A phenylalanine sits partway along an exposed strand of the target, a DUF7848 domain-containing protein. The starting design, a 68-residue minibinder, pairs its first strand with that strand and rests a helix against the aromatic ring. All structures and effects described here come from a predictive model, and real binding may differ.

Target sequence: MSQLDEVNQPPVPVPGCEACTGLALRRERARALFDGSAETDVNVLLRQHHRRVHGAARPRRIFRYVPYSIVQDMSAEPEYEAHCVSGTERDCGAGSGPCADPAAVEEWQRRHTQETRHTRYRRSFADYAVLEARAAVSRP

Starting binder: GRLRLRITFVVDRDPDGRLRLRVIFTDEDGNEEVEEIRTRRSLRRFAREYPGIHIRRFLRRYERRLRR

Predicted structure:
Amino acid sequence: MSQLDEVNQPPVPVPGCEACTGLALRRERARALFDGSAETDVNVLLRQHHRRVHGAARPRRIFRYVPYSIVQDMSAEPEYEAHCVSGTERDCGAGSGPCADPAAVEEWQRRHTQETRHTRYRRSFADYAVLEARAAVSRP
Amino acid sequence: GRLRLRITFVVDRDPDGRLRLRVIFTDEDGNEEVEEIRTRRSLRRFAREYPGIHIRRFLRRYERRLRR
């Protein structure tokens, strides 16, 4: 679900904003009372507030509002990759492709430099994680 | 309650030639959130919150290049 296209999704309070915090508490109260009309009203107010106050500046931190712990996903291998970003008007664009071993990426870089004399690279590393509900895992 | 995330670390250089380390969190729907790690303190804080041997090994390469 795209959190950035939230026409149909509840807006997320911005951390450190007292107005967002107050509206979020009203929303939770409406949910606890099964008052869908009140919940909808609060969501409208939050969207209006976000447009007026937060439209310009605050990055969304969607993962910081979730009451979960993050653990490594052992079912997936990490991915290492490099892309050549050498060039004057646009990047070379050559890439190693995803590799499980950083040594393979480094070997690709050495060979690419030998062939092209390009020396500027962007390195990336990707890993996978699972968010687990903290209360469900650790409490009796 | 499980959500799967892809956590991507991107290392390159800004126009001033300084090391730039960005972290991209991607959920299964393709939503992305980006955070830049600018200091060793921030990197260590991140490493405590997102444990993993591969993450620590990768980040260790760049720790000395970051500002304190």

The ring belongs to the target's Phe125, and the backbone pairing runs from its Arg123 to Leu131. Each mutant is built from, and compared with, the best design so far, called the incumbent. Substitutions are always in the binder.

## Mutant 1: positions 6, 31 and 33

What happens with phenylalanine in place of Arg6, tyrosine in place of Asn31 and asparagine in place of Glu33? Arg6 forms a salt bridge with the target's Glu79 and touches Ala126 and Tyr128. Glu33 meets the target's Arg61, Ile62 and Phe63, while Asn31 has no stable partner.

Result: The predicted effect is negative, and the model cannot place the binder reliably. Removing two charged interface residues may be the cause.

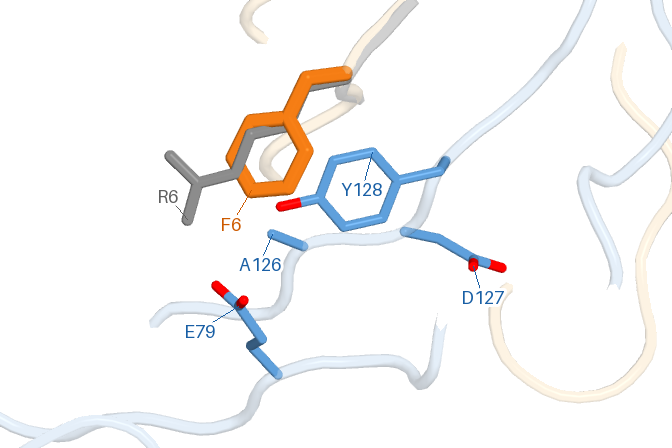
Phenylalanine in place of Arg6, overlaid near the target's Glu79 and Tyr128, with the old side chain gray, the new one orange and target residues blue. The close-ups each come from a single predicted structure, whose polar contacts are dashed; the text follows the consensus of the predictions, so the two can differ.

## Mutant 2: positions 3, 13 and 55

How does the binder fare with methionine in place of Leu3, aspartate in place of Arg13 and alanine in place of Ile55? Leu3 pairs with the target's Leu131, Arg13 has no lasting contact, and Ile55 leans on the target's Phe125 and Asp127.

Result: The modelled interface improves, and this becomes the incumbent. Met3 keeps the Leu131 contacts, Asp13 hydrogen-bonds through its backbone to the target's Arg120, and Ala55 only grazes Phe125. The binder's Phe58 now reaches the target's Ser124, perhaps because the helix has more room, but no single substitution can be credited.

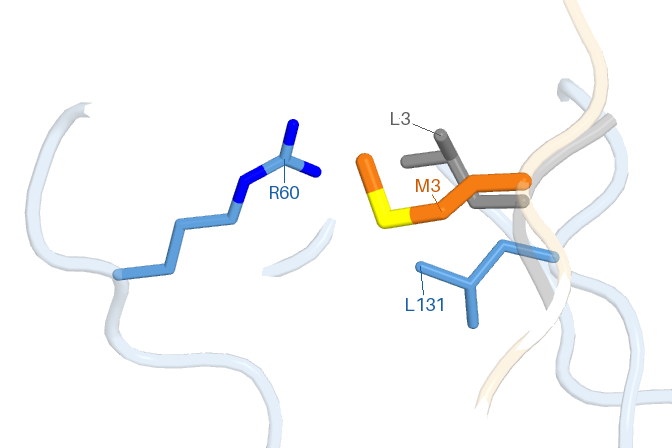
Methionine in place of Leu3, with the target's Arg60 and Leu131.

## Mutant 3: positions 4 and 33

What follows from glutamine in place of Arg4 and lysine in place of Glu33? Arg4 forms a salt bridge with the target's Asp73 and lies against Tyr128. Glu33 sits along the target's Arg60, Arg61 and Ile62, with hydrogen bonds to the backbone.

Result: The pair is expected to reduce affinity. Gln4 offers Asp73 only a hydrogen bond, and Lys33 loses hold of the loop, whose arginines probably disfavor another positive charge.

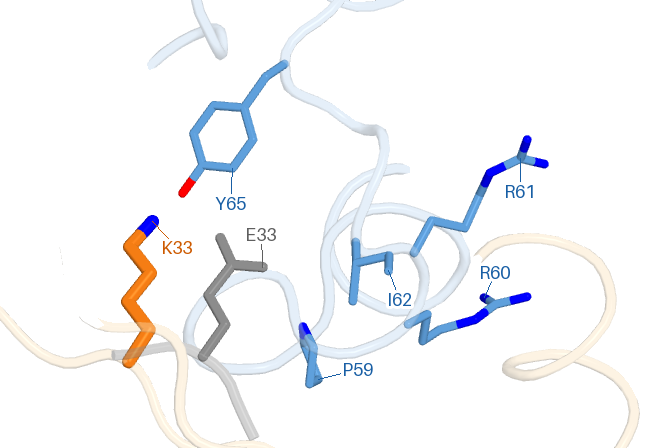
Lysine in place of Glu33, by the target's Arg60, Arg61 and Ile62.

## Mutant 4: position 13

Does alanine in place of Asp13 make a difference? The aspartate's backbone hydrogen-bonds to the target's Arg120.

Result: The score is essentially unchanged, and the incumbent stays. Ala13 just brushes Arg120, suggesting that neither the bond nor the negative charge contributes much.

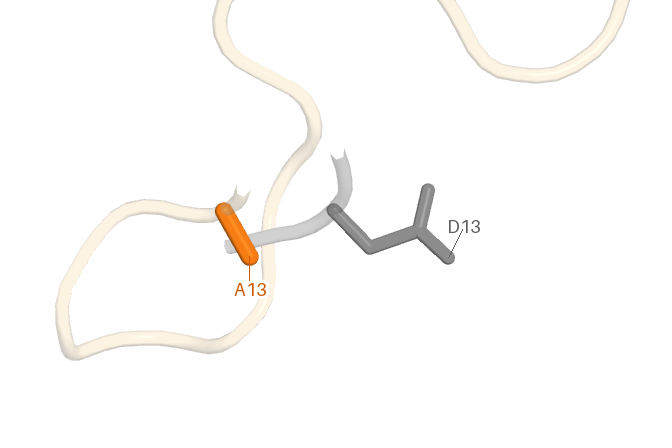
Alanine in place of Asp13.

## Mutant 5: positions 4, 42 and 55

What about lysine in place of Arg4, asparagine in place of Ser42 and leucine in place of Ala55? Arg4 engages the target's Asp73 and Tyr128, Ser42 has no regular partner, and Ala55 skims the target's Phe125.

Result: The predicted effect is neutral, so none is kept. Lys4 hardly reaches Asp73, Asn42 stays unengaged, and Leu55 settles against Phe125. A loss at one position may offset a gain at another, or neither may matter much.

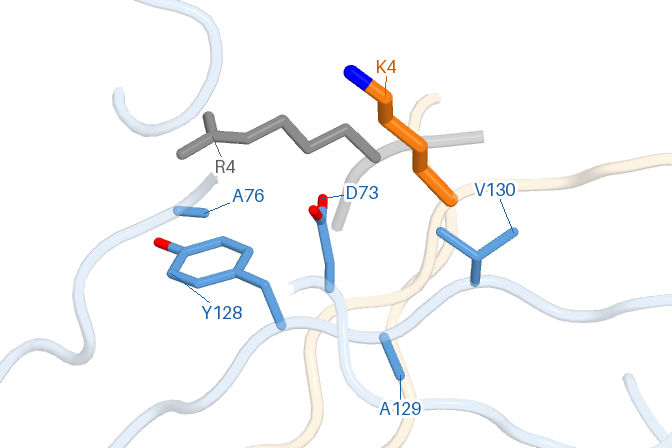
Lysine in place of Arg4, near the target's Asp73 and Tyr128.

## Mutant 6: positions 4 and 20

How do glutamate in place of Arg4 and glutamine in place of Arg20 play out? Arg4 pairs with the target's Asp73, whereas Arg20 lies near a like charge, the target's Arg122.

Result: This mutant is inferior by the score. Gln20 removes a potential repulsion, and the binder's Asp14 gains a salt bridge to the target's Arg120, but Glu4 abandons Asp73 and Tyr128. Bringing a negative charge near Asp73 likely outweighs the gains.

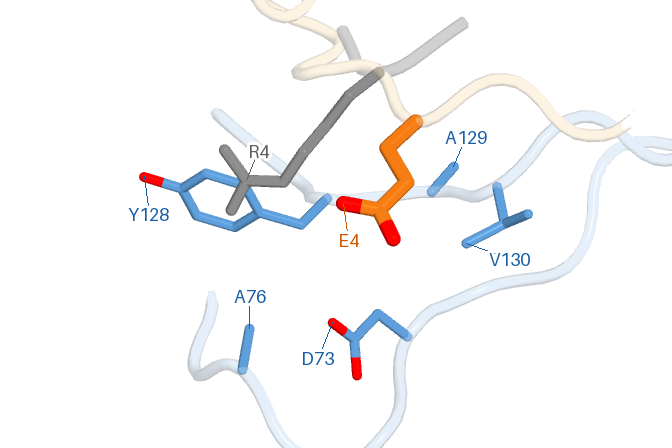
Glutamate in place of Arg4, near the target's Asp73 and Tyr128.

## Mutant 7: position 51

What does tyrosine in place of Pro51 do? This loop proline rests on the target's Ile70.

Result: The modelled interface is about as good as before, and the proline stays. Tyr51 makes only glancing contact with the target's Ile70 and Gln72, so its larger ring seems to go unused.

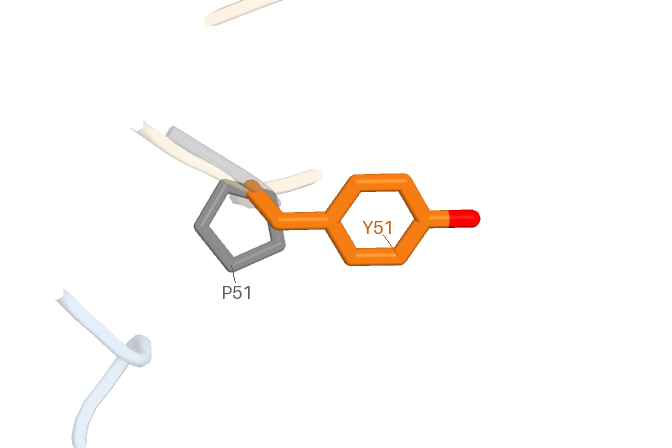
Tyrosine in place of Pro51, with the two binders overlaid.

## Mutant 8: positions 14 and 33

What comes of asparagine in place of Asp14 and serine in place of Glu33? Asp14 lightly touches the target's Arg120, and Glu33 holds the target's loop from Arg60 to Ile62.

Result: The modelled interface deteriorates. Asn14 behaves much like the aspartate, but Ser33 lets go of the loop, and the binder's Thr8 leaves the target's Ala126. Serine, short and uncharged, probably cannot do the glutamate's job, although Asn14 may share the blame.

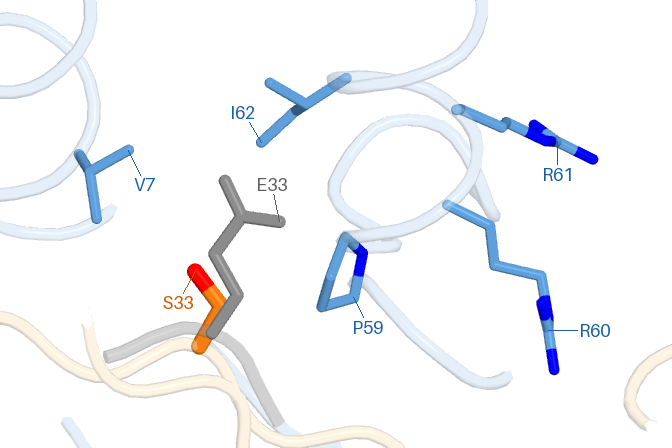
Serine in place of Glu33, beside the target's Arg60, Arg61 and Ile62.

## Mutant 9: position 61

What is the effect of glycine in place of the binder's Arg61? This helix residue forms a salt bridge with the target's Glu106 but also sits close to the target's Arg123.

Result: Predicted affinity holds roughly level, and the arginine is retained. Gly61 has no steady contact with the target. The attraction and repulsion that vanish together may have nearly cancelled.

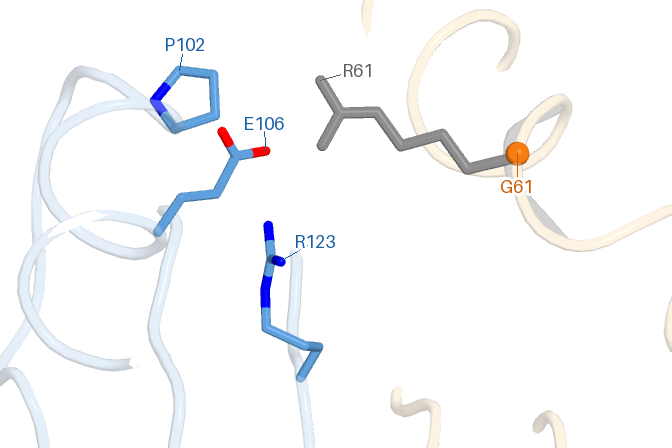
Glycine in place of the binder's Arg61, with the target's Glu106 and Arg123.

## Mutant 10: positions 46 and 54

How does the design respond to methionine in place of Phe46 and glutamate in place of His54? Phe46 scarcely meets the target's Phe63, while His54 lies against the target's Pro78 and Phe125.

Result: The pair is expected to enhance affinity, giving a new incumbent. Met46 nestles against Phe63, Glu54 keeps the Phe125 contact, and the binder's Tyr50 reaches the target's Asp127. Flexible methionine may fit better than a rigid ring, though either substitution could be responsible.

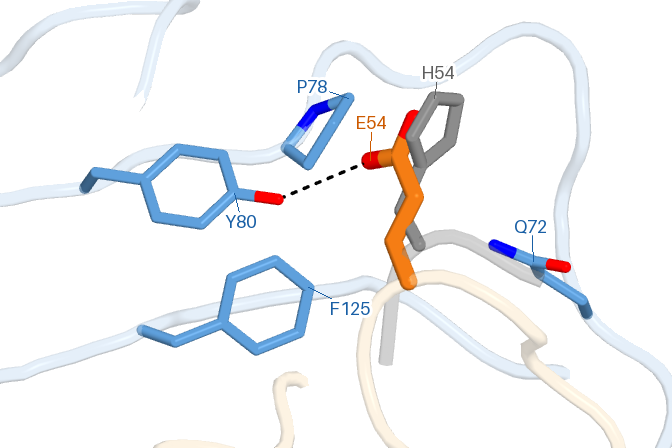
Glutamate in place of His54, among the target's Gln72, Pro78, Tyr80 and Phe125.

## Mutant 11: positions 2, 53 and 58

Where do lysine in place of Arg2, histidine in place of Ile53 and leucine in place of Phe58 lead? Arg2 touches the target's Val130 and forms a salt bridge with Glu132. Ile53 grazes the target's Gln72, and Phe58 covers the target's Arg123, Ser124 and Phe125.

Result: The predicted effect is negative. Lys2 preserves the salt bridge, but His53 has no stable partner and Leu58 retains only Phe125. The reduced coverage at position 58 is a plausible cause.

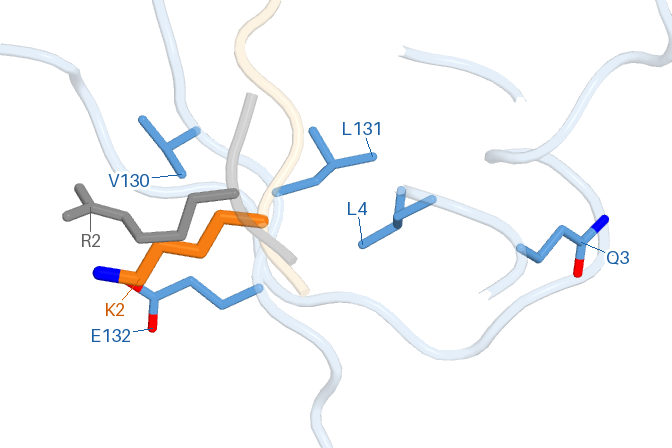
Lysine in place of Arg2, near the target's Val130 and Glu132.

## Mutant 12: positions 55 and 58

What happens with valine in place of Ala55 and tryptophan in place of Phe58? Both original residues now sit against the target's Phe125, and Phe58 also spans Arg123 and Ser124.

Result: By the score, the mutant is inferior. Both new residues touch Phe125, but Trp58 trades Arg123 and Ser124 for the target's Tyr80, and the binder's Arg6 switches from the target's Glu79 to Asp41. The added bulk may disturb the fit around the strand.

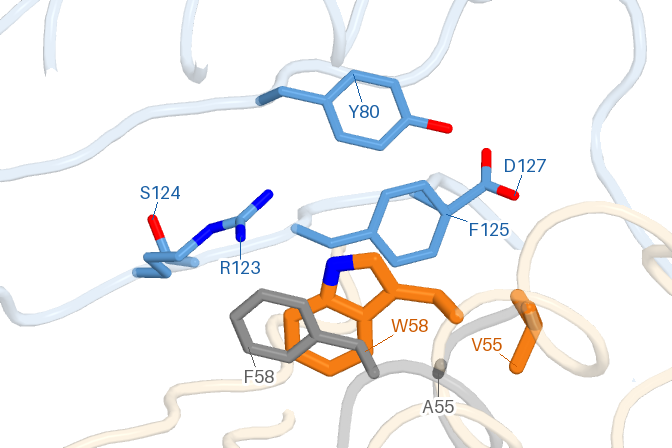
Tryptophan in place of Phe58 and valine in place of Ala55, around the target's Tyr80 and Phe125.

## Mutant 13: position 52

What does alanine in place of Gly52 change? The glycine, in the loop just before the second helix, is only faintly in touch with the target's Gln72.

Result: The modelled interface improves, and this mutant takes over as incumbent. The binder shifts, bringing Ala52 and Tyr50 against Gln72, while Glu54 hydrogen-bonds to it and touches the target's Pro78. The methyl group probably adds packing and may also steady the loop.

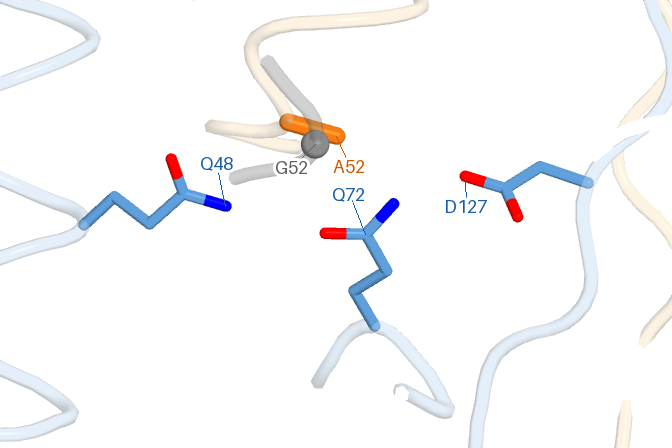
Alanine in place of Gly52, overlaid near the target's Gln48, Gln72 and Asp127.

## Mutant 14: positions 6, 33 and 58

How do glutamate in place of Arg6, lysine in place of Glu33 and leucine in place of Phe58 work together? Arg6 engages the target's Glu79, Ala126 and Tyr128. Glu33 now only brushes the target's Ile62, and Phe58 contacts the target's Tyr80 and Arg123 through Phe125.

Result: The predicted effect is strongly negative, with no dependable binding arrangement. Glu6 would face a like charge at Glu79 and Leu58 would cover less surface, but their shares cannot be separated from that of Lys33.

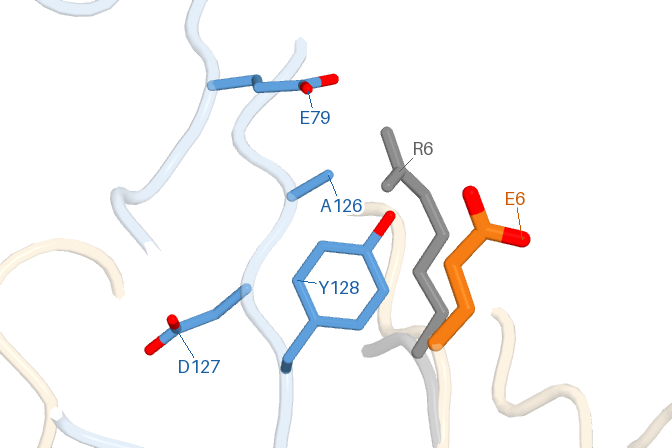
Glutamate in place of Arg6, overlaid near the target's Glu79 and Tyr128.

## Mutant 15: position 47

Does isoleucine in place of Ala47 matter? The alanine, on the first helix, skims the target's Thr40 and Val44.

Result: Little changes by the score, and the incumbent stands. Ile47 finds no consistent partner, so the extra hydrophobic surface apparently adds nothing.

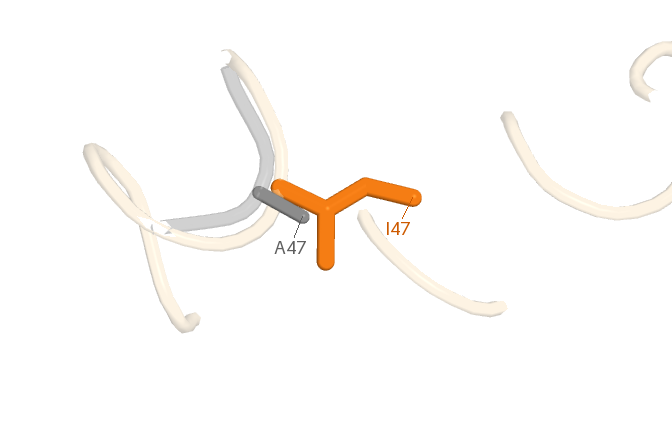
Isoleucine in place of Ala47, with the two binders overlaid.

## Mutant 16: positions 9 and 58

What follows from aspartate in place of Phe9 and isoleucine in place of Phe58? Both rings lie against the target's Phe125, and Phe9 also pairs with its backbone.

Result: The substitutions are expected to reduce affinity sharply, and the model finds no convincing placement. Losing both rings likely dismantles the hydrophobic cluster, and aspartate is also a poor strand former.

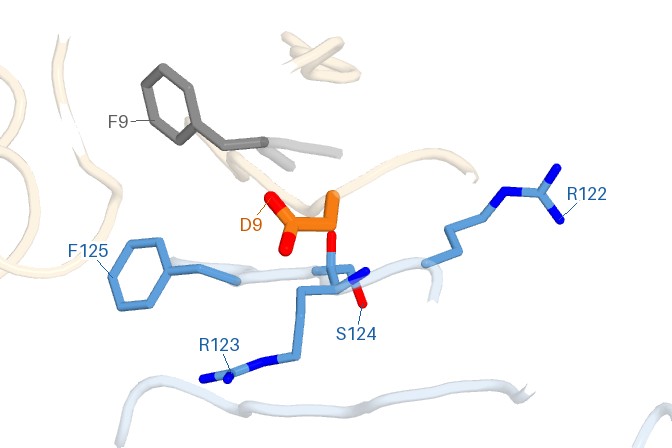
Aspartate in place of Phe9, overlaid along the target's Arg122 to Phe125.

## Mutant 17: position 54

How does tryptophan in place of Glu54 fare? The glutamate hydrogen-bonds to the target's Gln72 and touches Pro78 and Phe125, though it lies near the negatively charged Asp127.

Result: The modelled interface deteriorates severely. The binder shifts, and Trp54 makes no steady contact. The binder's Arg6 loses the target's Glu79, and Tyr50 leaves Gln72. Tryptophan is probably too bulky for a spot that accommodates histidine or glutamate.

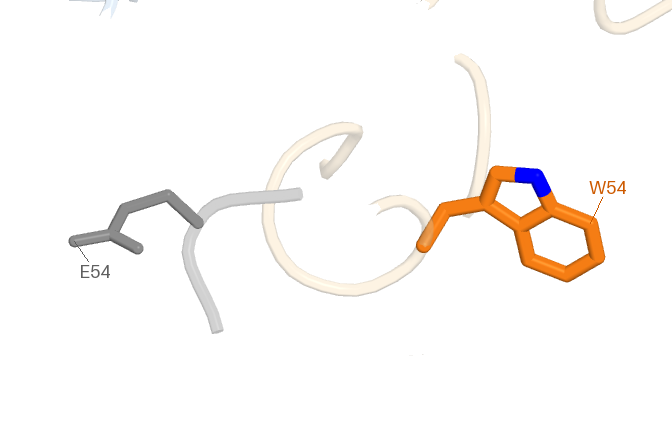
Tryptophan in place of Glu54, with the two binders overlaid.

## The best design

Mutant 13 is the best overall, far superior to the start by the score and with a confidently predicted interface. It carries Met3, Asp13, Met46, Ala52, Glu54 and Ala55.

Final binder: GRMRLRITFVVDDDPDGRLRLRVIFTDEDGNEEVEEIRTRRSLRRMAREYPAIEARRFLRRYERRLRR

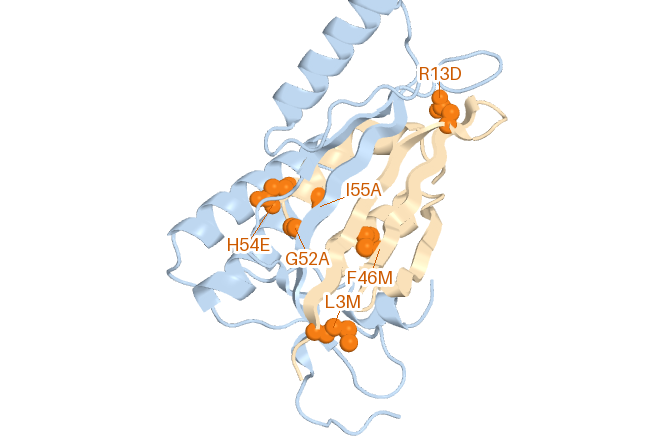
The final complex, with the target pale blue, the binder pale orange and side chains that differ from the start as orange spheres.

## What the target wants

The predictions favor a binder strand whose positions 3, 5, 7, 9 and 11 pair with the target's backbone from Leu131 to Arg123. Arginines at binder positions 4 and 6 suit the target's Asp73 and Glu79. Lysine at 4 appears tolerable, while mutants with glutamate at either position fare worse.

Around the target's Phe125, the model prefers phenylalanine at binder positions 9 and 58, and alanine suffices at 55. Every mutant replacing Phe58 loses ground, as does every mutant replacing Glu33, but always alongside other substitutions, and Glu33 contributes little contact in the final complex.

The clearest single-position evidence lies near the target's Gln72, where the predictions favor alanine over glycine at binder position 52 and glutamate far over tryptophan at 54. Binder positions 13, 47, 51 and 61 are indifferent to the single substitutions tried. Overall, the predictions favor modest side chains near Gln72, and argue against reversing the strand's charges or stripping the rings from around Phe125.